# An antibody Fv against a Corynebacterium diphtheriae helix-turn-helix regulator

The binder covered two neighbouring patches on a helix-turn-helix transcriptional regulator from Corynebacterium diphtheriae. Its light chain (LC) lay mainly over helices near the N-terminus, while its heavy chain (HC) lay mainly across a short loop and the helices flanking it.

Target sequence: MEKGETTLAKITKNAPTVARALELKPQQSFEELLRTTGLSQGQLKFALDKLQAVGLVVREGGWGVHGTTYHWSAQT

Starting Fv: VH: QVQLKESGPGLVAPSQSLSITCTVSGFSLTSYNVNWVRQPPGKGLEWLGMINSAGYEFYNSALKSRLSISKDNSKSQVFLKMNSLHTDDTARYYCARASDKGLDYWGQGTTLTVSS VL: DIQMTQSPASLSASVGETVTITCRASGNIYGKLAWYQQKQGKSPQLLVYYADNLADGVPSRFSGSGSGTQYSLKINSLQPEDFGSYYCQHEYLPPHTFGGGTKLEIK

Co-folded model of the target and the binder:
């Protein structure tokens, strides 16, 4: 599946919102994504889980302060 | 049963501040976003802002310097404050729950009149 | 910010006719578009979410369509209870702006 704007919506309805937030500010924590996307915790978790499952988003362990961050796989 | 109800002052003088409380039942504020929408008499709907389930606030860009949204999860209340009121702020003010299905439940609204 | 341009601003039609209301977004909203009906003196009610999904209890004579920046609400076989105002709203990145509305009058 191409990682285009149209194909993102087919993964989950909130994937384009997450993708745009990460495009504007690469590498965000879950908390930062709540602040940039406006999604509820459940909506954001579901979208990130789906994006991770198809390999478009990478979840990375904490940065000295025990935080997990997310970014597009092409950004690593 | 999902319900939302707005409560506000009704009549306020220009330059004063508005406080409206949205009391919700039938859902948790830690699970859903709540939006504020107003409608001037005879006019359309205007999105004012929202507070997401985690407590982050988002505002209408034109009004954001005058708006403040907050909530108390334990009291099931969401608060809208607006400073420096003008007569143009006369409107019906709604709170609404946001879900994956849009703004699926709305309060009845409360009317604010801003008049000298 | 994404702006929503809704047309027409007002519309008159007879019972039994089919009407279409359109909404244009100033940028791609990826189908994150809802339609609301507001009857005079009442709160808005959700009709359509994600461009083409009917909300619970909405009659099948209503349908939504569109993608990208162009969206439409179609009402087949208008009924007297369909008069009122209609609004689109996007729910992509905030702010979640509304269209200017369409007042539907039944002749």
């Amino acid at each position: 599946m191409e990682k285009g704007e149209t194909t993102l919506a087919k993964i989950t309805k909130n994937a384009p919102t997450v993708a745009r937030a990460l495009e504007l500010k690469p590498q965000q924590s879950f908390e930062e994504l709540l602040r940039t996307t406006g999604l509820s915790q459940g909506q954001l978790k579901f979208a990130l889980d789906k994006l991770q499952a198809v390999g478009l988003v990478v979840r990375e362990g904490g940065w000295g302060v025990h935080g997990t961050t997310y970014h597009w796989s092409a950004q690593t | 049963q999902v319900q939302l109800k707005e409560s506000g002052p009704g009549l306020v003088a220009p330059s004063q501040s508005l406080s409206i409380t949205c009391t919700v039942s039938g859902f948790s504020l830690t699970s859903y976003n709540v939006n504020w929408v107003r409608q001037p008499p005879g006019k359309g709907l205007e999105w004012l802002g929202m507070i997401n389930s985690a407590g982050y606030e988002f505002y209408n860009s034109a009004l954001k310097s005058r708006l403040s949204i907050s909530k108390d999860n334990s009291k099931s209340q969401v608060f809208l404050k607006m400073n420096s009121l003008h007569t143009d702020d006369t409107a019906r003010y709604y709170c609404a729950r946001a879900s994956d299905k849009g703004l699926d439940y709305w309060g009845q609204g409360t009317t604010l009149t801003v008049s000298s | 910010d994404i702006q929503m341009t809704q047309s027409p601003a007002s519309l008159s039609a007879s019972v039994g006719e089919t009407v279409t209301i359109t909404c244009r977004a100033s940028g791609n909203i990826y189908g994150k578009l809802a339609w609301y009906q507001q009857k005079q003196g009442k709160s808005p009610q959700l009709l359509v979410y994600y461009a083409d999904n009917l909300a619970d209890g909405v009659p099948s004579r209503f349908s939504g369509s569109g993608s990208g920046t162009q969206y439409s609400l179609k009402i087949n076989s208008l009924q007297p209870e369909d008069f009122g105002s209609y609004y689109c709203q996007h729910e992509y990145l905030p702010p979640h702006t509304f269209g200017g509305g369409t007042k539907l009058e039944i002749k």

Every structure and binding effect described here was predicted by computation, and none was measured. Binder residues carry HC or LC and are numbered sequentially along each chain; residues without a prefix belong to the target. Each step was compared with the reference, the best design up to that point.

## The LC side of the interface

Step 1, LC Y50->F, presumably made the binder far inferior to the reference, the starting design. The tyrosine in CDR-L2 had rested against K13, and without its hydroxyl the complex could not be modelled reliably. The contacts did not explain so large an effect.

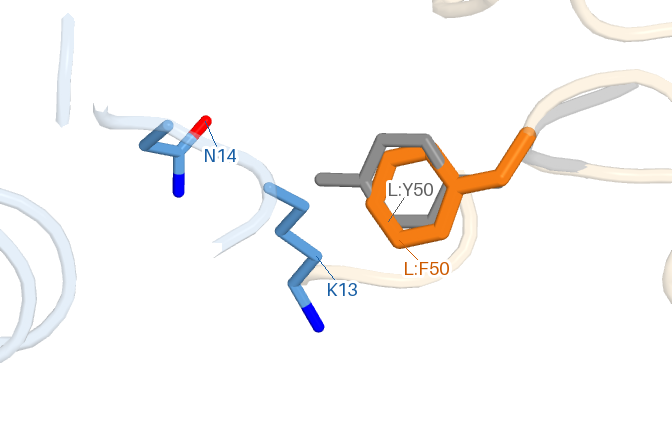
LC Y50->F near K13 and N14, overlaid on the earlier pose, with the old side chain gray, the new one orange and target residues blue. Only one of the repeated predictions is pictured each time, with dashes for its possible hydrogen bonds; the text counts only contacts that most of the models share.

In step 2, LC H96->R pushed predicted binding sharply downward. This CDR-L3 histidine had no lasting contact with the target, yet the arginine variant found no dependable pose. A long, charged side chain may have been hard to accommodate there.

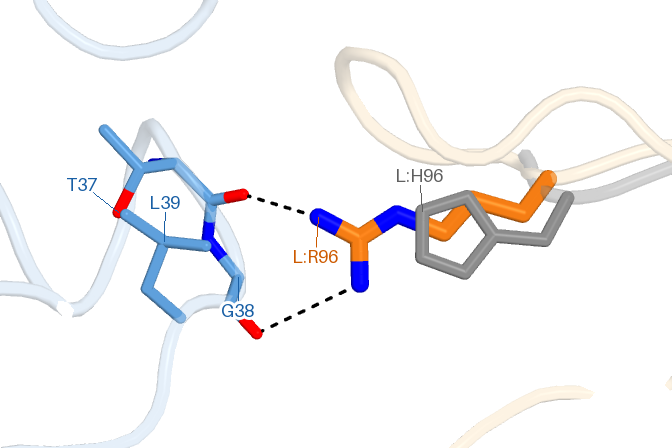
LC H96->R near T37, G38 and L39.

Step 3, LC E91->D, made the modelled interaction stronger and became the reference. Neither acid held a steady contact from this CDR-L3 position, so the benefit was probably indirect. With the shorter one, HC D100 gained a hydrogen bond to N14 and packing against Q43, while LC Y30 lost its hydrogen bond to E5.

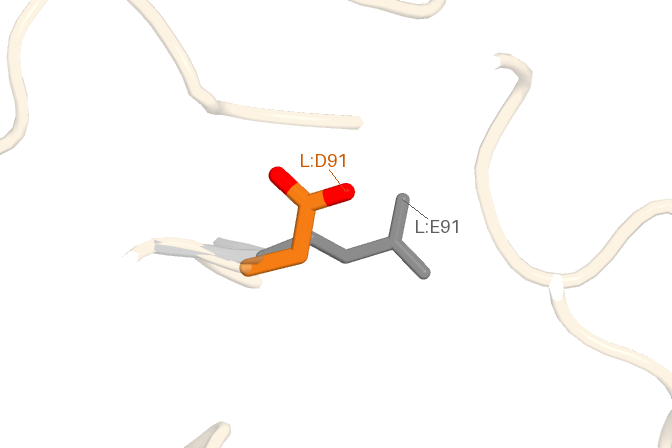
LC E91->D, with no target residue close enough to be drawn.

## CDR-H2 and the LC loops

Step 4, HC S53->D / LC L33->V / LC Y50->F, left a binder predicted to be far inferior. HC S53 had sat against S40 and hydrogen-bonded to Q41, including its backbone; LC Y50 had touched K13, and LC L33 had no regular target contact. No reliable pose emerged, and the loss could not be assigned to one swap.

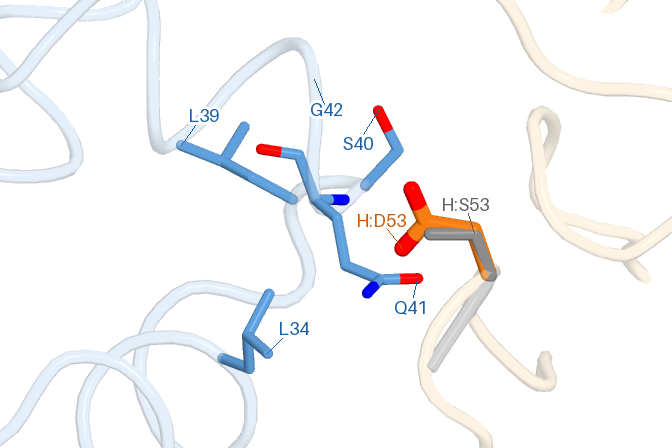
HC S53->D near S40, Q41 and G42, overlaid on the earlier pose.

In step 5, HC F58->V / LC Y50->F / LC L93->F drove expected binding far down, again without a trustworthy pose. HC F58 had covered R35 and G38, and LC L93 had fitted among T17, R20 and T37. Shrinking one hydrophobic contact and enlarging another could both have hurt, but the LC Y50 swap had already fared badly alone.

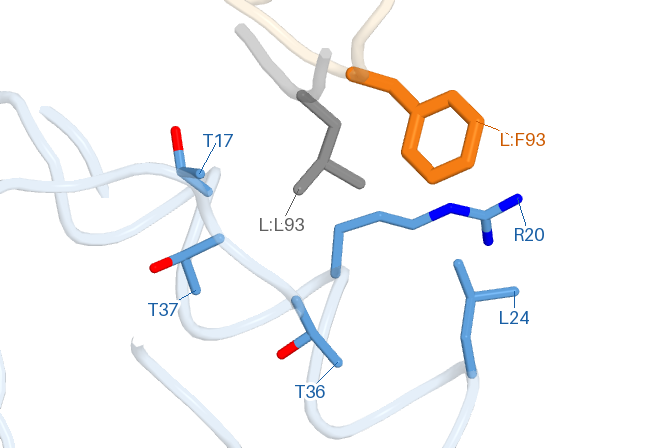
LC L93->F near T17, R20 and T37, overlaid on the earlier pose.

Step 6, LC Y92->F, made the predicted interaction much stronger and was carried forward. Both rings lay against P16, T17 and R20, and LC Y30 regained its hydrogen bond to E5. The tyrosine hydroxyl had shown no bonding partner on the target, so this patch probably preferred a wholly nonpolar ring.

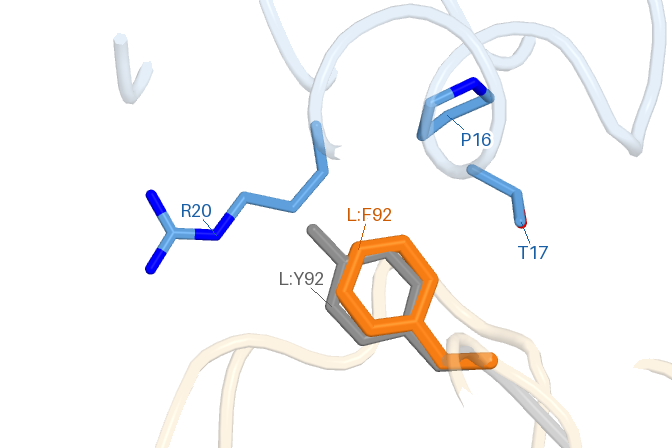
LC Y92->F against P16, T17 and R20.

Step 7 tried LC H96->R on the new reference and presumably gave an inferior binder. This time the arginine reached the backbone of T37 with a hydrogen bond, where histidine had made no stable contact. One bond may not have repaid the cost of fitting a bulky charge into the interface.

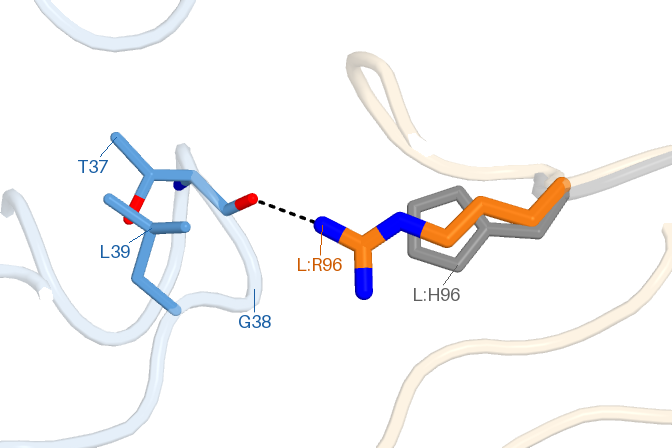
LC H96->R beside T37, G38 and L39.

In step 8, LC Y50->E left predicted binding essentially where it was, and the swap was not kept. Glutamate lay against K13 as tyrosine had, but formed no salt bridge despite the opposite charges. LC Y30 also lost its bond to E5.

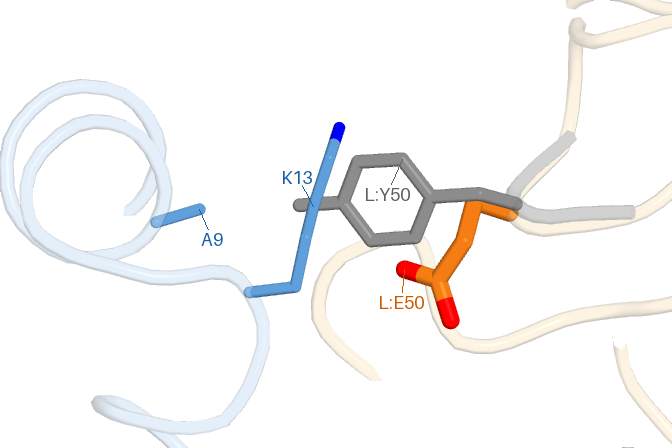
LC Y50->E beside A9 and K13.

## The surfaces around Q41, R35 and P16

Step 9, HC S53->F / HC Y56->H / LC L93->D, made the computed interaction much weaker, with no dependable pose. It put a ring where serine had bonded to Q41, and an acid where leucine had packed against T17, R20 and T37. It also replaced the tyrosine that covered L34 and R35 and bonded to E31. Any of these could have contributed.

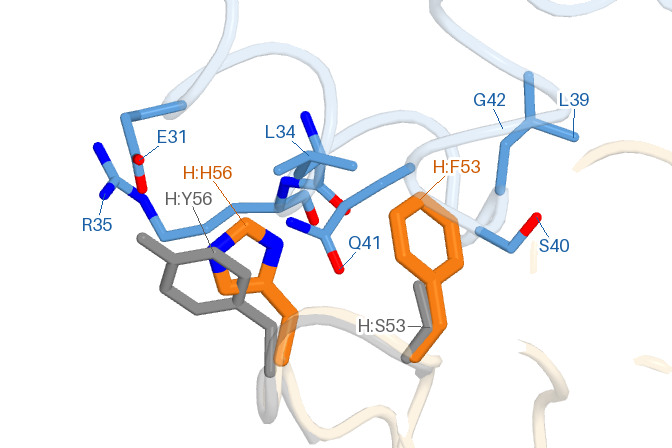
HC S53->F / HC Y56->H near E31, L34, R35, S40 and Q41, overlaid on the earlier pose.

Step 10, HC S53->V, yielded a binder expected to be far inferior, and the complex could not be placed with confidence. Valine is only a little larger than serine, but it is branched and its side chain cannot hydrogen-bond. The site beside S40 and Q41 seemed to need a polar group.

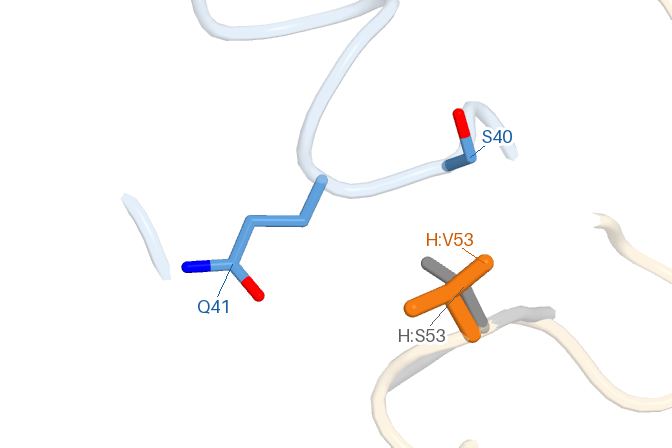
HC S53->V near S40 and Q41.

In step 11, LC F92->H sent predicted binding steeply downward. Histidine kept the packing on P16 and T17 and added a hydrogen bond to T17, but no longer lay against R20. As with tyrosine, a more polar ring appeared to suit this patch less well than phenylalanine.

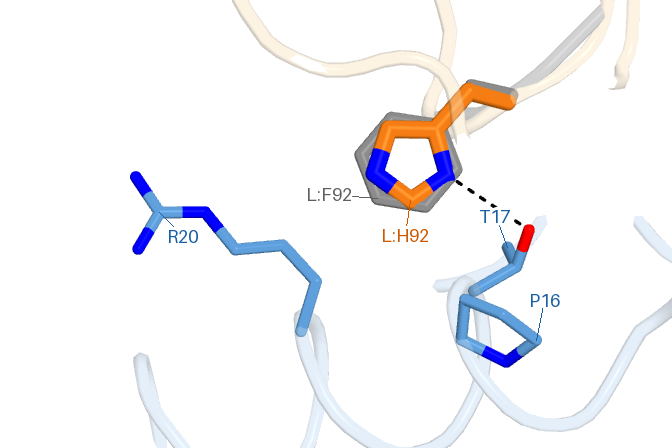
LC F92->H beside P16, T17 and R20.

Step 12, HC Y56->E, made the modelled interaction much weaker. Glutamate still touched L34 and R35 and even formed a salt bridge with R35. However, it replaced the hydrogen bond to E31 with a close approach of two negative charges, and LC Y30 lost its bond to E5. Repulsion and the missing ring probably outweighed the salt bridge.

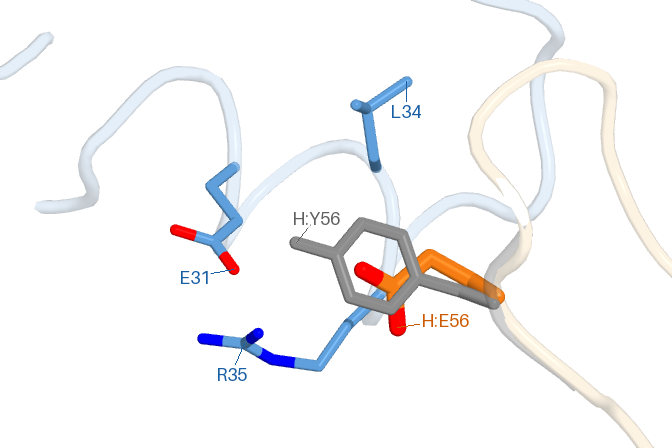
HC Y56->E among E31, L34 and R35.

Step 13, HC S53->W, presumably made the binder far inferior, and no reliable pose was found. The large indole probably could not fit where serine had nestled against S40 and Q41.

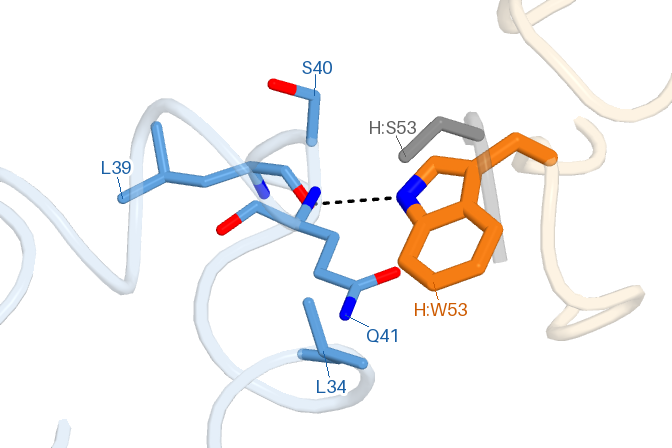
HC S53->W near L34, L39, S40 and Q41.

In step 14, HC S53->H also pushed expected binding far down and left the pose uncertain. Histidine can hydrogen-bond, so polarity alone seemed insufficient to replace serine's bonds to Q41. The side chain apparently had to be compact as well.

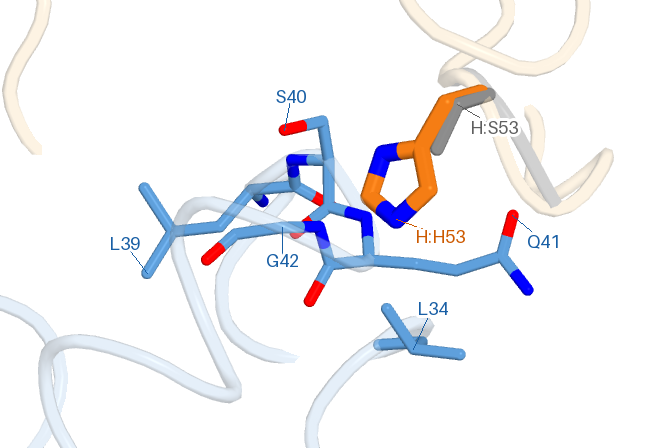
HC S53->H near S40, Q41 and G42, overlaid on the earlier pose.

## K13 and the CDR-H2 surface

Step 15, HC S53->D / LC K32->N / LC Y50->F, made the predicted interaction stronger, and all three swaps entered the reference. HC D53, small and polar, kept the bond to the Q41 backbone and packed against both S40 and Q41. LC N32 traded the lysine's hydrogen bond to N14 for bonding and packing with K13, while LC F50 covered A9 as well as K13. In addition, LC D91 gained a salt bridge with K13, and HC D100 packed against that lysine.

Removing the positive charge at LC 32 may have let the binder close around K13, although no variant isolated that swap. The other two swaps had both been in step 4, which had LC L33->V and lacked LC N32 and LC F92. Their value therefore seemed to depend on the surrounding sequence.

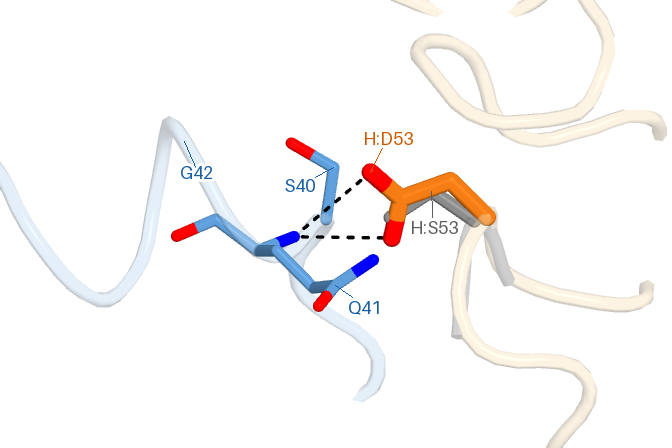
HC S53->D beside S40, Q41 and G42.

Step 16, HC A54->R / HC Y56->W / LC Y30->H, gave a binder predicted to be on par with the reference and was not adopted. Alanine had touched only Q41, whereas arginine bonded to it, packed against E31 and L34, and formed a salt bridge with E31. Tryptophan kept the packing on L34 and R35 and added packing and a hydrogen bond at E31, while HC D53 gained a bond to Q41. LC H30 still lay on E5 and P16 but lacked the bond that tyrosine had by then made to R20. Gains and losses may have cancelled.

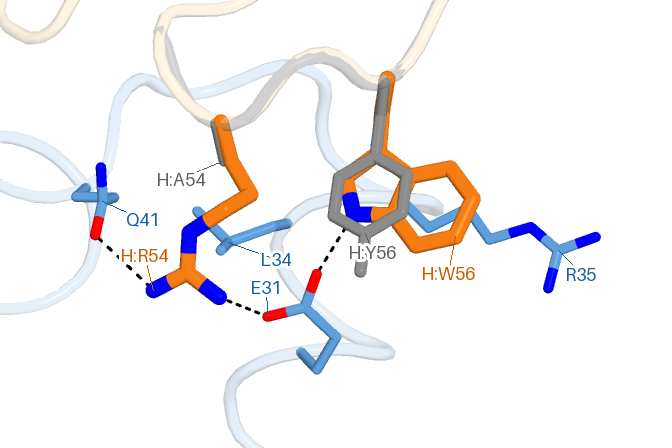
HC A54->R / HC Y56->W among E31, L34, R35 and Q41.

In step 17, HC N52->Y pushed computed binding far downward. Asparagine had hydrogen-bonded to the backbones of L34 and L39. Tyrosine instead bonded to the R35 backbone and lay over L34, R35 and G38, apparently displacing HC F58, which lost its hold on R35 and G38. The LC D91 salt bridge with K13 also disappeared. New packing of HC Y56 on E31 and LC P94 on G38 evidently did not compensate.

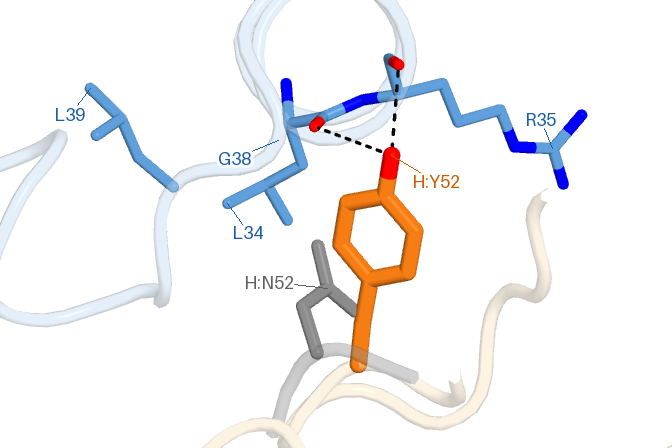
HC N52->Y beside L34, R35, G38 and L39.

Step 18, HC Y56->F / HC D100->E / LC Y30->R, made the predicted interaction much weaker, with no credible pose. HC Y56 had covered L34 and R35, HC D100 had packed against K13 and bonded to N14 and Q43, and LC Y30 had lain on E5 and P16 while bonding to R20. Lengthening the acid or placing a positive charge near R20 could have been disruptive, but neither was tested alone.

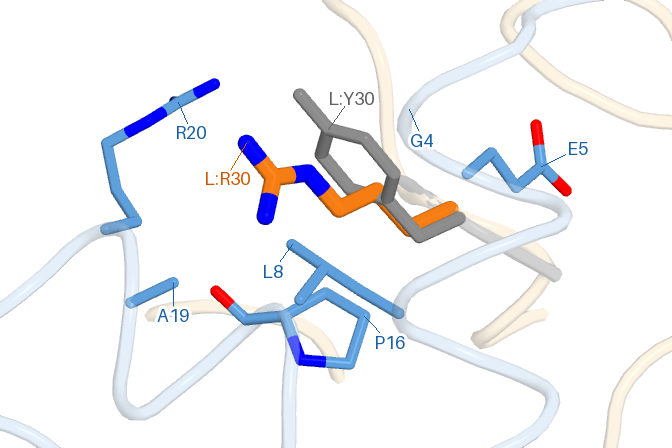
LC Y30->R near E5, P16 and R20, overlaid on the earlier pose.

## What the target wanted

The best design came from step 15 and carried HC S53->D / LC K32->N / LC Y50->F / LC E91->D / LC Y92->F. It was predicted to bind far better than the start, with a confidently modelled interface.

Final Fv: VH: QVQLKESGPGLVAPSQSLSITCTVSGFSLTSYNVNWVRQPPGKGLEWLGMINDAGYEFYNSALKSRLSISKDNSKSQVFLKMNSLHTDDTARYYCARASDKGLDYWGQGTTLTVSS VL: DIQMTQSPASLSASVGETVTITCRASGNIYGNLAWYQQKQGKSPQLLVYFADNLADGVPSRFSGSGSGTQYSLKINSLQPEDFGSYYCQHDFLPPHTFGGGTKLEIK

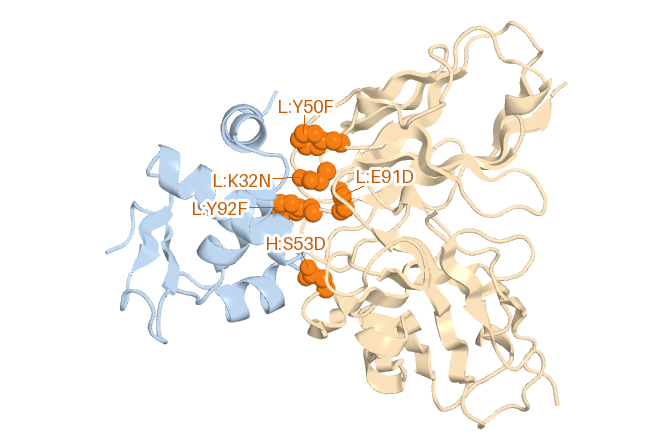
The whole final complex, with the target pale blue, the binder pale orange and side chains that differ from the start as orange spheres.

On the HC side, the predictions favored compact polar residues facing the backbone from L34 to Q41: asparagine at HC 52, and serine or, in the final context, aspartate at HC 53. HC N33 also bonded to this stretch, and the aromatic rings of HC Y56 and HC F58 covered L34, R35 and G38.

Around K13, they favored the combination of LC N32, LC F50 and the short acids LC D91 and HC D100. The P16, T17 and R20 patch was best served by a nonpolar phenylalanine at LC 92, flanked by LC Y30 and LC L93.

The predictions disfavored rings or valine at HC 53, tyrosine at HC 52, glutamate at HC 56 beside E31, histidine at LC 92 and arginine at LC 96. Phenylalanine at LC 50 fared well only in the step 15 combination. A new hydrogen bond or salt bridge was no guarantee of better predicted binding, especially when it came with lost packing or a like charge nearby.